The starting design was a 63-residue minibinder that laid its fourth strand alongside a strand of its target, the hydrogenase maturation factor HypA from Prosthecochloris. All structures and outcomes here were predicted by computer, and none was measured.

Target: MHELSIARSIIGAVHEEASRQGATSVLELELVVGPLSGVEIPSLEFGLQVLSRGSVLEHAALHITSPKAEGRCLDCATCFGLEFHYAECPSCGSFRTEVLSGRELKISSIVIE

Starting binder: PDYETEERRQLSDDVTLIIRRYPKDPNGLLPINVIIYERSTGRATVHLFRSSNEEQVEELKSQ

Computed backbone of the complex, before any changes:
Amino acid sequence: MHELSIARSIIGAVHEEASRQGATSVLELELVVGPLSGVEIPSLEFGLQVLSRGSVLEHAALHITSPKAEGRCLDCATCFGLEFHYAECPSCGSFRTEVLSGRELKISSIVIE
Amino acid sequence: PDYETEERRQLSDDVTLIIRRYPKDPNGLLPINVIIYERSTGRATVHLFRSSNEEQVEELKSQ
């Protein structure tokens, strides 16, 4: 499953960072997962719950923020909200659009002790 | 240590701000950790500012 592979990568990255900081445990993990990332948030949450057992994240509280997707029309330069990777420009009706934001998939912060 | 620079500032008797800068790559992407350490709890919040493919894409879009 795509989200399980991502969850494994996240756990590895947090483990590496916690080790770099000399931490004994991770209390909180903050992720940013955009609506256009291709990641289903409930599936990622489940994968993290399953794969975190016995890891530095076993008891960590998980926080996921999902920023809005925004696009820009290549024909008229209007910026607008996106629900999908491609959308009709609300100003001119063009389908020639680009994604400005919404593809995020990253670790924003950790709380350690 | 694996960072290039470290700056420390006491925000209060209990709270220390620590900024660690890591070597940047040839594309100019700079990893920075901003750490808020609280002595009373022994906890640190580590904010990770990392270069990523998404950040490179966003930079290209701004050109």

Binder Ala44, Val46 and Leu48 made backbone hydrogen bonds with target Ile112, Ile110 and Ser108, respectively. Nearby binder side chains met a target helix carrying Glu17, Arg20 and Gln21.

## Round 1: L48S

Binder Leu48, which rested against target Glu17 and Ser109, became serine. The result was a large predicted loss, with no reliable bound structure. Serine can make the same backbone bonds, so the missing nonpolar bulk was the likely cause.

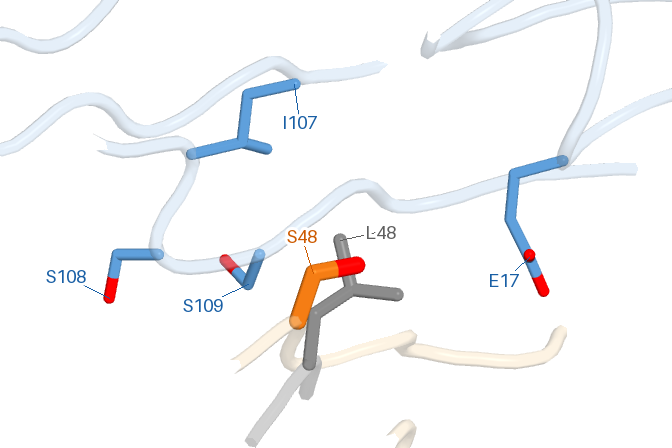
L48S with target Glu17, Ile107, Ser108 and Ser109, showing the old side chain in gray, the new in orange and the target residues in blue. Only one of the repeated predictions is pictured each time, with dashes for its possible hydrogen bonds; some don't hold up in repeat predictions, and the text doesn't count them.

## Round 2: D2P/N33D

Binder Asp2 had a salt bridge to target Arg20, and Asn33 a hydrogen bond to target Glu17. With proline and aspartate in their places, the design ranked higher and became the baseline.

Pro2 only grazed target Arg20. Asp33 sat near the like-charged Glu17, but both it and binder Tyr22 gained hydrogen bonds to target Gln21. These may have outweighed the lost salt bridge, though neither mutation was tested alone.

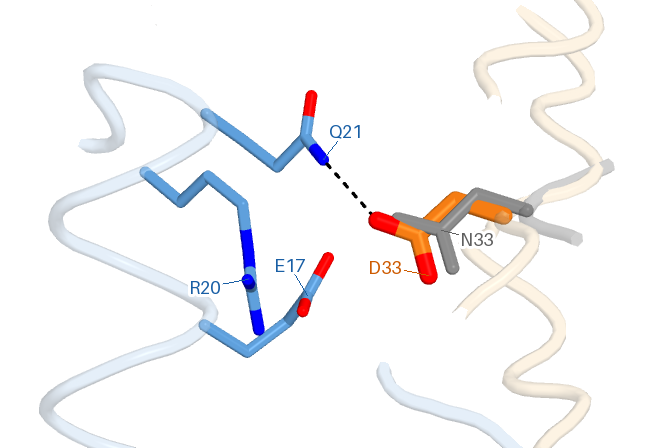
N33D with target Glu17, Arg20 and Gln21.

## Round 3: D33L/V46F/L48N

This round replaced the binder's Asp33 (bonded to target Gln21), Val46 (against Ile110 and Ile112) and Leu48 (against Glu17, Ile107 and Ser109). Predicted affinity was far lower, and the binder could not be placed with confidence. A lost hydrogen bond, crowding at 46 or polarity at 48 could each have contributed.

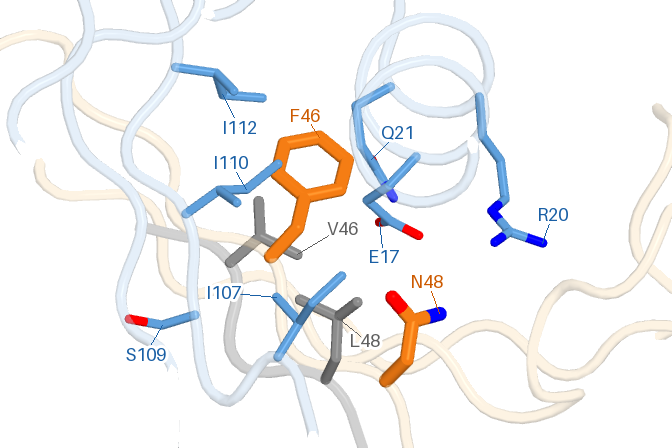
V46F/L48N overlaid on the earlier pose, near target Glu17, Ile107, Ile110 and Ile112.

## Round 4: Y22F/L48F

Phenylalanine replaced binder Tyr22, which touched target Arg20 and Gln21, and Leu48, which lay against target Glu17, Ile107 and Ser109. The predicted effect was negative.

Phe48 kept leucine's contacts and added target Ile110, but Phe22 made no lasting contact. Binder Arg20 and Asp33 also lost their bonds to Gln21, and Val46 left target Ile112. The missing hydroxyl or the larger ring may have unsettled the fit.

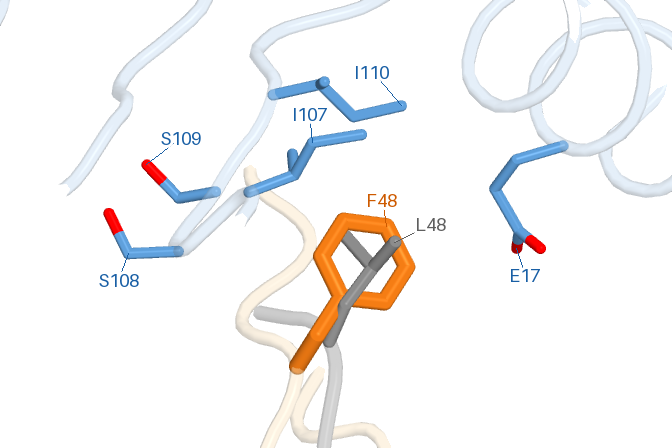
L48F with target Glu17 and Ile107 through Ile110.

## Round 5: R50Y

Binder Arg50, which formed a salt bridge with target Glu17 but lay near the positive target Arg20, became tyrosine. This brought a predicted gain and was carried forward.

Tyr50 had no steady partner, yet binder Asp33 gained a salt bridge with target Arg20. Removing a positive charge probably relieved repulsion and let that pair form.

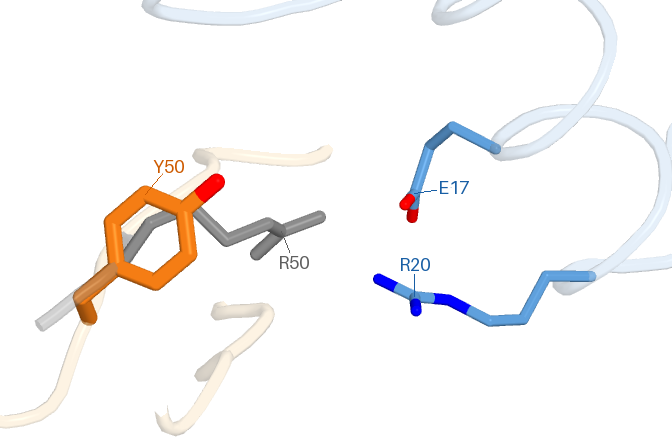
R50Y with target Glu17 and Arg20.

## Round 6: R43E/A44G/L48M

Before these mutations, binder Arg43 leaned on target Leu27, Ala44 on Ile112, and Leu48 on Glu17 and Ile107. The variant ranked far lower and gave no trustworthy complex. Glycine may have loosened the pairing strand, though its effect cannot be separated from the others.

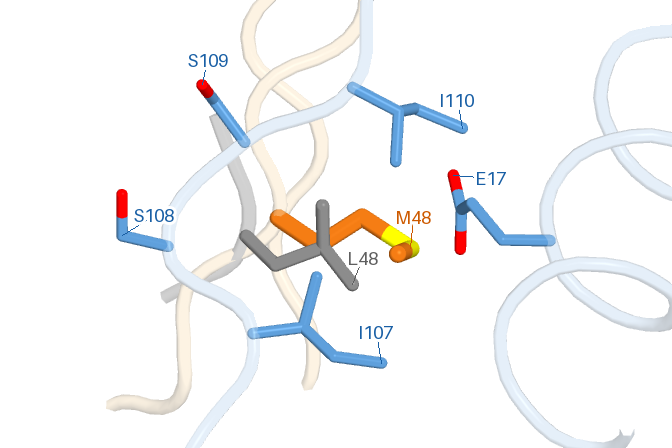
L48M overlaid on the earlier pose, with target Glu17 and Ile107 through Ile110.

## Round 7: V46Y

Tyrosine replaced binder Val46, which nestled against target Ile110 and Ile112. The predicted effect was strongly negative, leaving the binding position uncertain. Valine is compact and favors strands, and the aromatic ring was probably too large for this site.

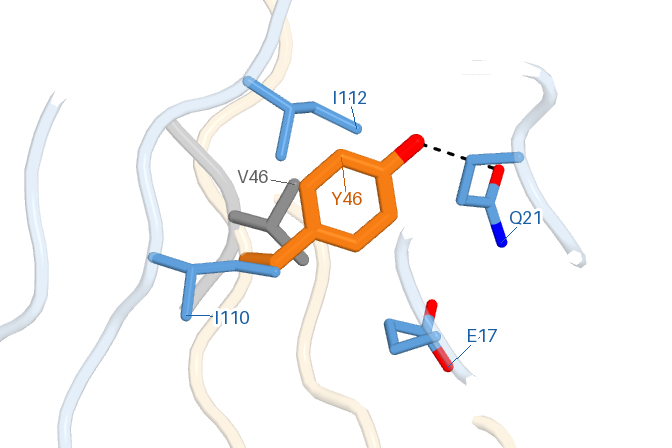
V46Y with target Glu17, Gln21, Ile110 and Ile112.

## Round 8: R20L

The binder's own Arg20, hydrogen-bonded to target Gln21, became leucine. The ranking hardly moved, and the baseline stood. Leu20 just brushed Gln21, and binder Asp33 lost its salt bridge to target Arg20. Both lost interactions thus seemed dispensable, so that bridge may not explain round 5 by itself.

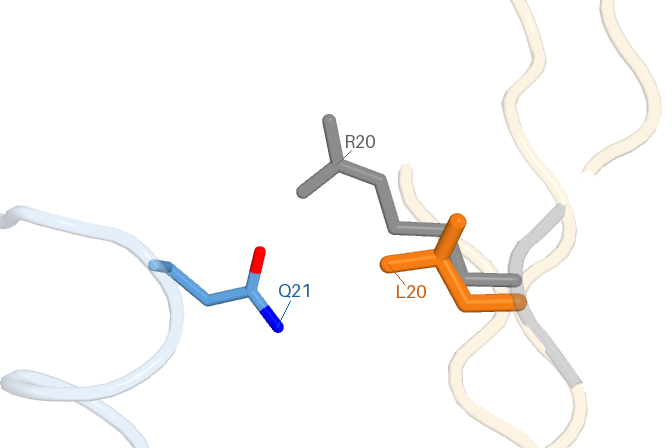
Binder R20L with target Gln21.

## Round 9: P26E/S40A

Binder loop residues Pro26 and Ser40, neither in steady contact with HypA, became glutamate and alanine. Predicted affinity was about the same, and the pair was not kept. The new residues found no partners either, which probably explains the tie.

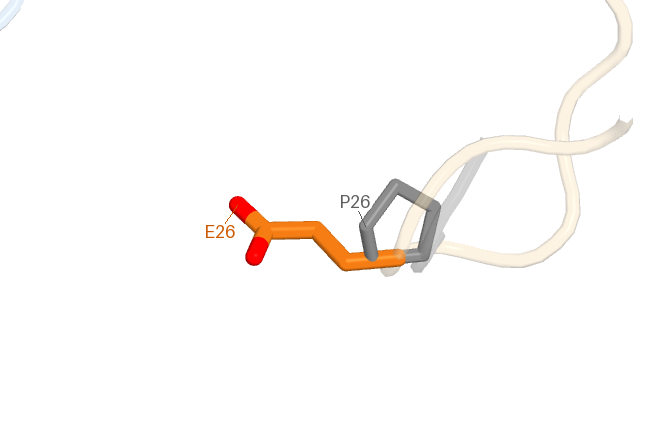
P26E, with no target residue near enough to draw.

## Round 10: D33E/A44E/L48A

These mutations altered binder Asp33, paired with target Arg20 and Gln21; Ala44, against Ile112; and Leu48, against Glu17 and Ile107. A large predicted loss followed, with no dependable docking. Shortening residue 48 echoed round 1, and a charge beside the nonpolar Ile112 may have added to the cost.

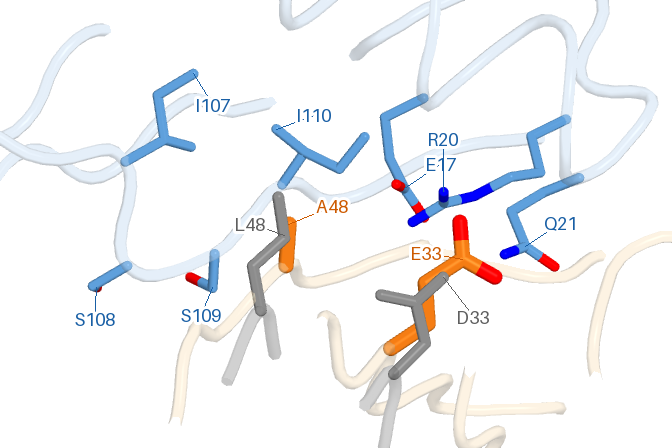
D33E/L48A overlaid on the earlier pose, near target Glu17, Arg20, Gln21 and Ile107.

## Round 11: Y22A/D33V

Binder Tyr22 and Asp33, which both engaged target Arg20 and Gln21, became alanine and valine. The design ranked far lower. Ala22 lost steady contact, and Val33 only skimmed target Glu17 and Gln21. Since the pairing strand was not mutated, this suggested that strand pairing needs support from contacts with the helix.

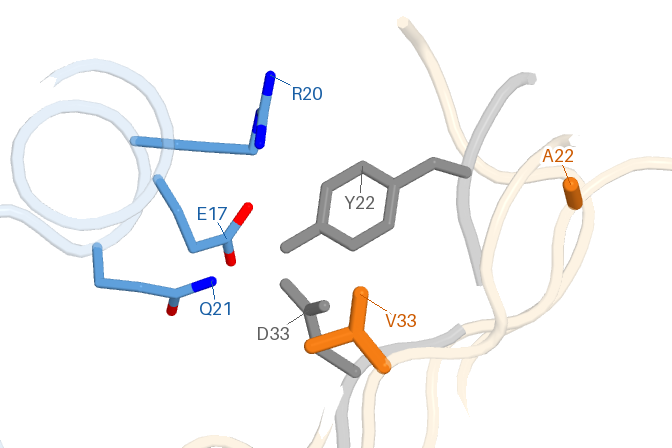
Y22A/D33V with target Glu17, Arg20 and Gln21.

## Round 12: S40A

Binder Ser40, which had no lasting target contact, became alanine on its own. The predicted effect was neutral, so serine stayed. Ala40 likewise made no steady contact, consistent with a position outside the interface.

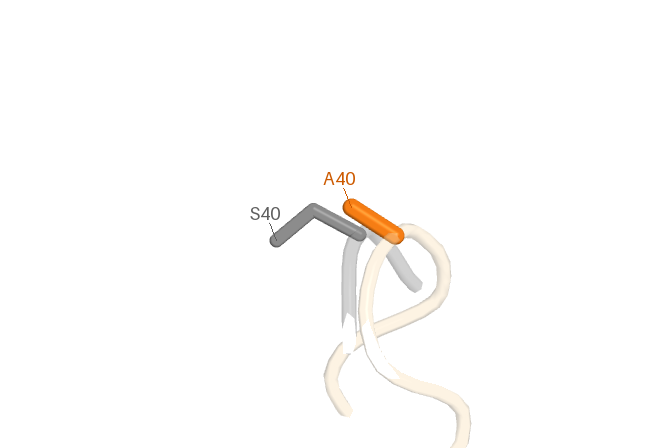
S40A, with no target residue close enough to show.

## Round 13: D33H/R43L/V46M

This round changed binder Asp33, which met target Arg20 and Gln21; Arg43, which met Leu27; and Val46, which met Ile110 and Ile112. Predicted affinity was much lower, and no convincing complex emerged. Losing the negative charge at 33 and lengthening residue 46 were both plausible causes.

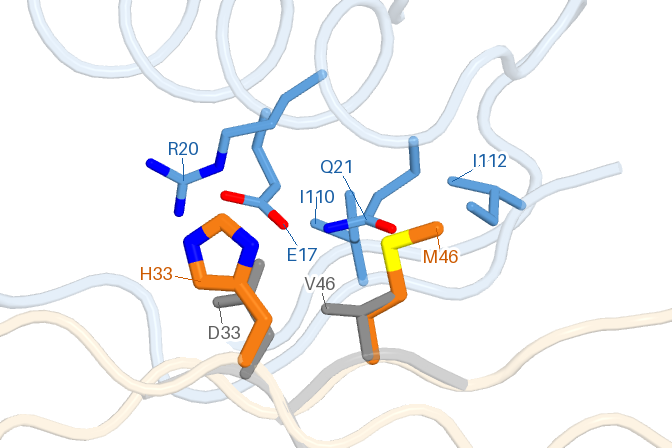
D33H/V46M overlaid on the earlier pose, near target Arg20, Gln21, Ile110 and Ile112.

## Round 14: D33Y/A44W/H47L

Aromatic residues replaced binder Asp33, at target Arg20 and Gln21, and Ala44, at Ile112, while leucine replaced His47, at Ser109. The predicted loss was large, and the binder's placement was unresolved. The rings may have crowded the interface, but no single mutation could be blamed.

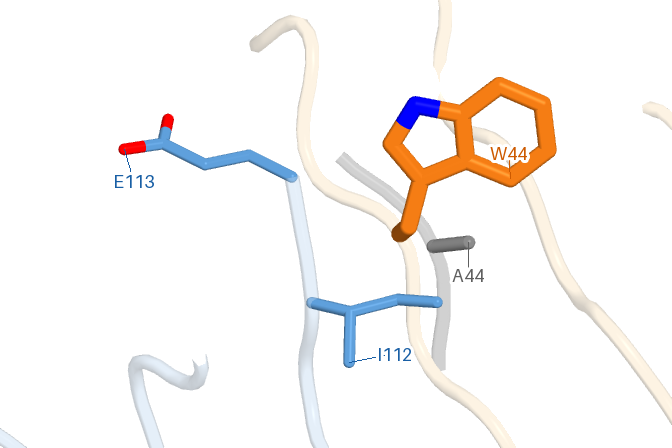
A44W overlaid on the earlier pose, with target Ile112 and Glu113.

## Round 15: R20L/R43W/V46W

Binder Arg20, bonded to target Gln21, became leucine, while tryptophan replaced Arg43, on target Leu27, and Val46, on Ile110 and Ile112. This variant ranked far lower and lacked a reliable bound structure. R20L alone had been neutral, and round 7 made bulk at 46 the leading suspect, though Trp43 could have contributed.

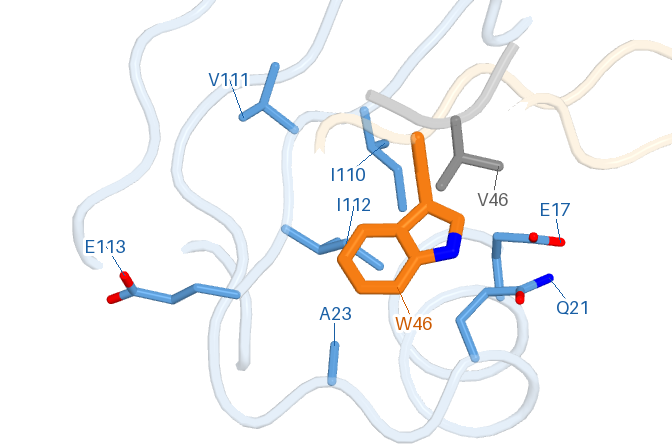
V46W overlaid on the earlier pose, near target Glu17, Gln21, Ile110 and Ile112.

## Round 16: R43K

Lysine replaced binder Arg43, which lay against target Leu27. Predicted affinity was essentially unchanged, and arginine was retained. Lys43 kept the contact, presumably because either side chain offers a long hydrocarbon stem.

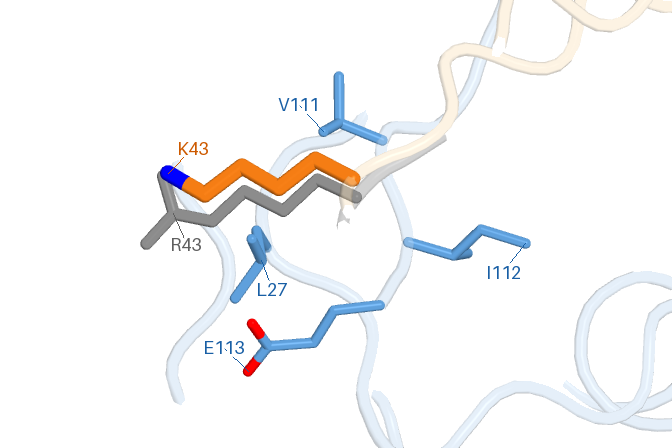
R43K with target Leu27, Val111, Ile112 and Glu113.

## Round 17: V46Q

Binder Val46, in contact with target Ile110 and Ile112, became glutamine. The predicted effect was sharply negative, with no well-defined binding mode. A longer, polar side chain was probably a poor match for the isoleucines, whose side chains offer an amide no hydrogen bonds.

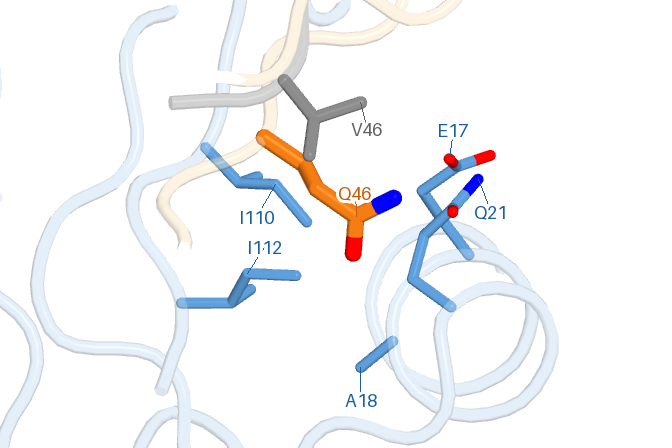
V46Q overlaid on the earlier pose, near target Glu17, Ala18, Ile110 and Ile112.

## Round 18: P26E/F49L/N53E

Binder Pro26, Phe49 and Asn53, all without steady target contacts, became glutamate, leucine and glutamate. Predicted affinity was higher, and all three entered the baseline.

Glu53 formed a salt bridge with target Lys106, while Glu26 and Leu49 stayed unengaged and binder Tyr22 lost its bond to target Gln21. The new charge pair was the likeliest explanation, although N53E was not tested alone.

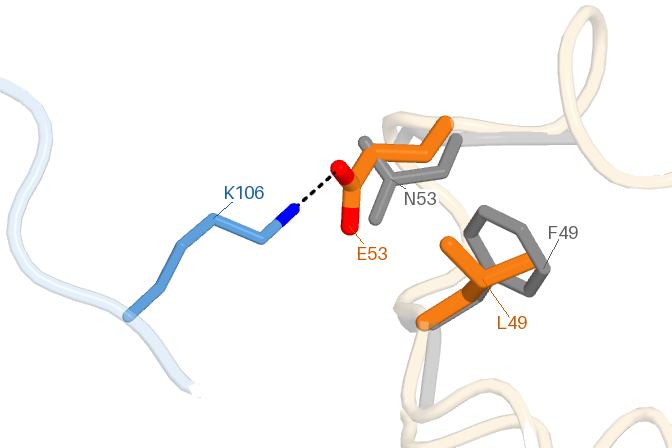
F49L/N53E with target Lys106.

## Round 19: D33E/V46F/E53D

This round lengthened binder Asp33, partner of target Arg20 and Gln21; enlarged Val46, now against Glu17, Ile110 and Ile112; and shortened Glu53, partner of Lys106. It produced a large predicted loss and no credible docking. Phenylalanine at 46 probably crowded the site, though resizing the acids may also have strained their salt bridges.

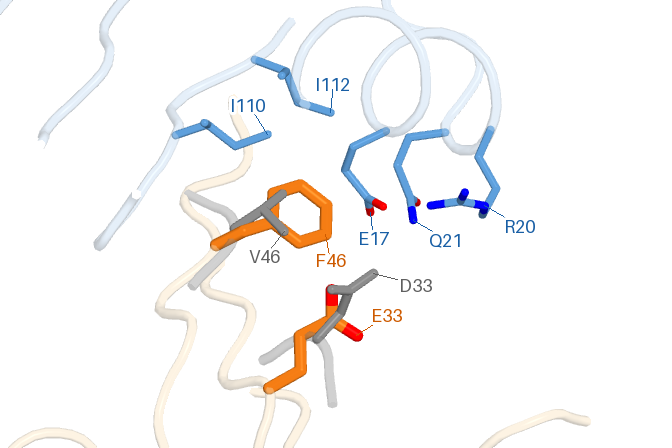
D33E/V46F with target Glu17, Arg20, Gln21, Ile110 and Ile112.

## What the predictions favor

The best design came from round 18. It carried D2P/P26E/N33D/F49L/R50Y/N53E, ranked far higher than the start and had a confidently predicted interface.

Final binder: PPYETEERRQLSDDVTLIIRRYPKDENGLLPIDVIIYERSTGRATVHLLYSSEEEQVEELKSQ

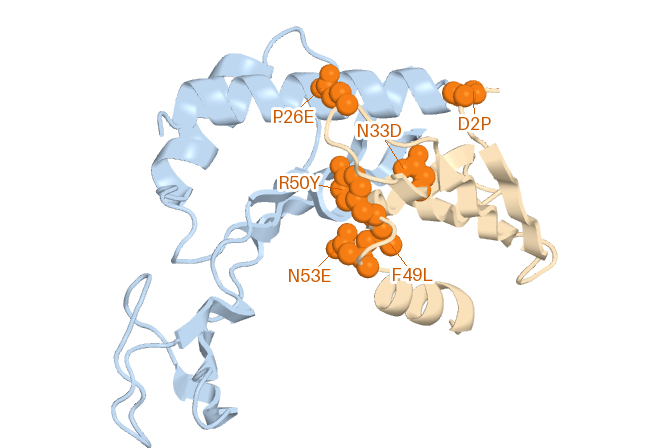
The whole final complex, with the target pale blue, the binder pale orange and side chains that differ from the start as orange spheres.

The predictions favor a binder strand, residues 44 to 48, paired with target Ser108 through Ile112. Position 46 suits a compact, nonpolar valine against Ile110 and Ile112, and position 48 suits leucine against Glu17 and Ile107. Every variant that changed either ranked lower. Alanine is the safest choice at 44, though it was only changed in combination. Binder Thr45 and His47 rest on target Val111 and Ser109. At 43, arginine or lysine can cover target Leu27, and the final design's arginine also paired with Glu113.

Around that strand, the predictions favor complementary polar groups: binder Tyr22 and Asp33 facing the helix at target Arg20 and Gln21, and probably Glu53 reaching target Lys106. They argue against aromatic or polar residues at 46, small ones at 48, stripping Tyr22 and Asp33 together, and a positive charge at 50 beside target Arg20.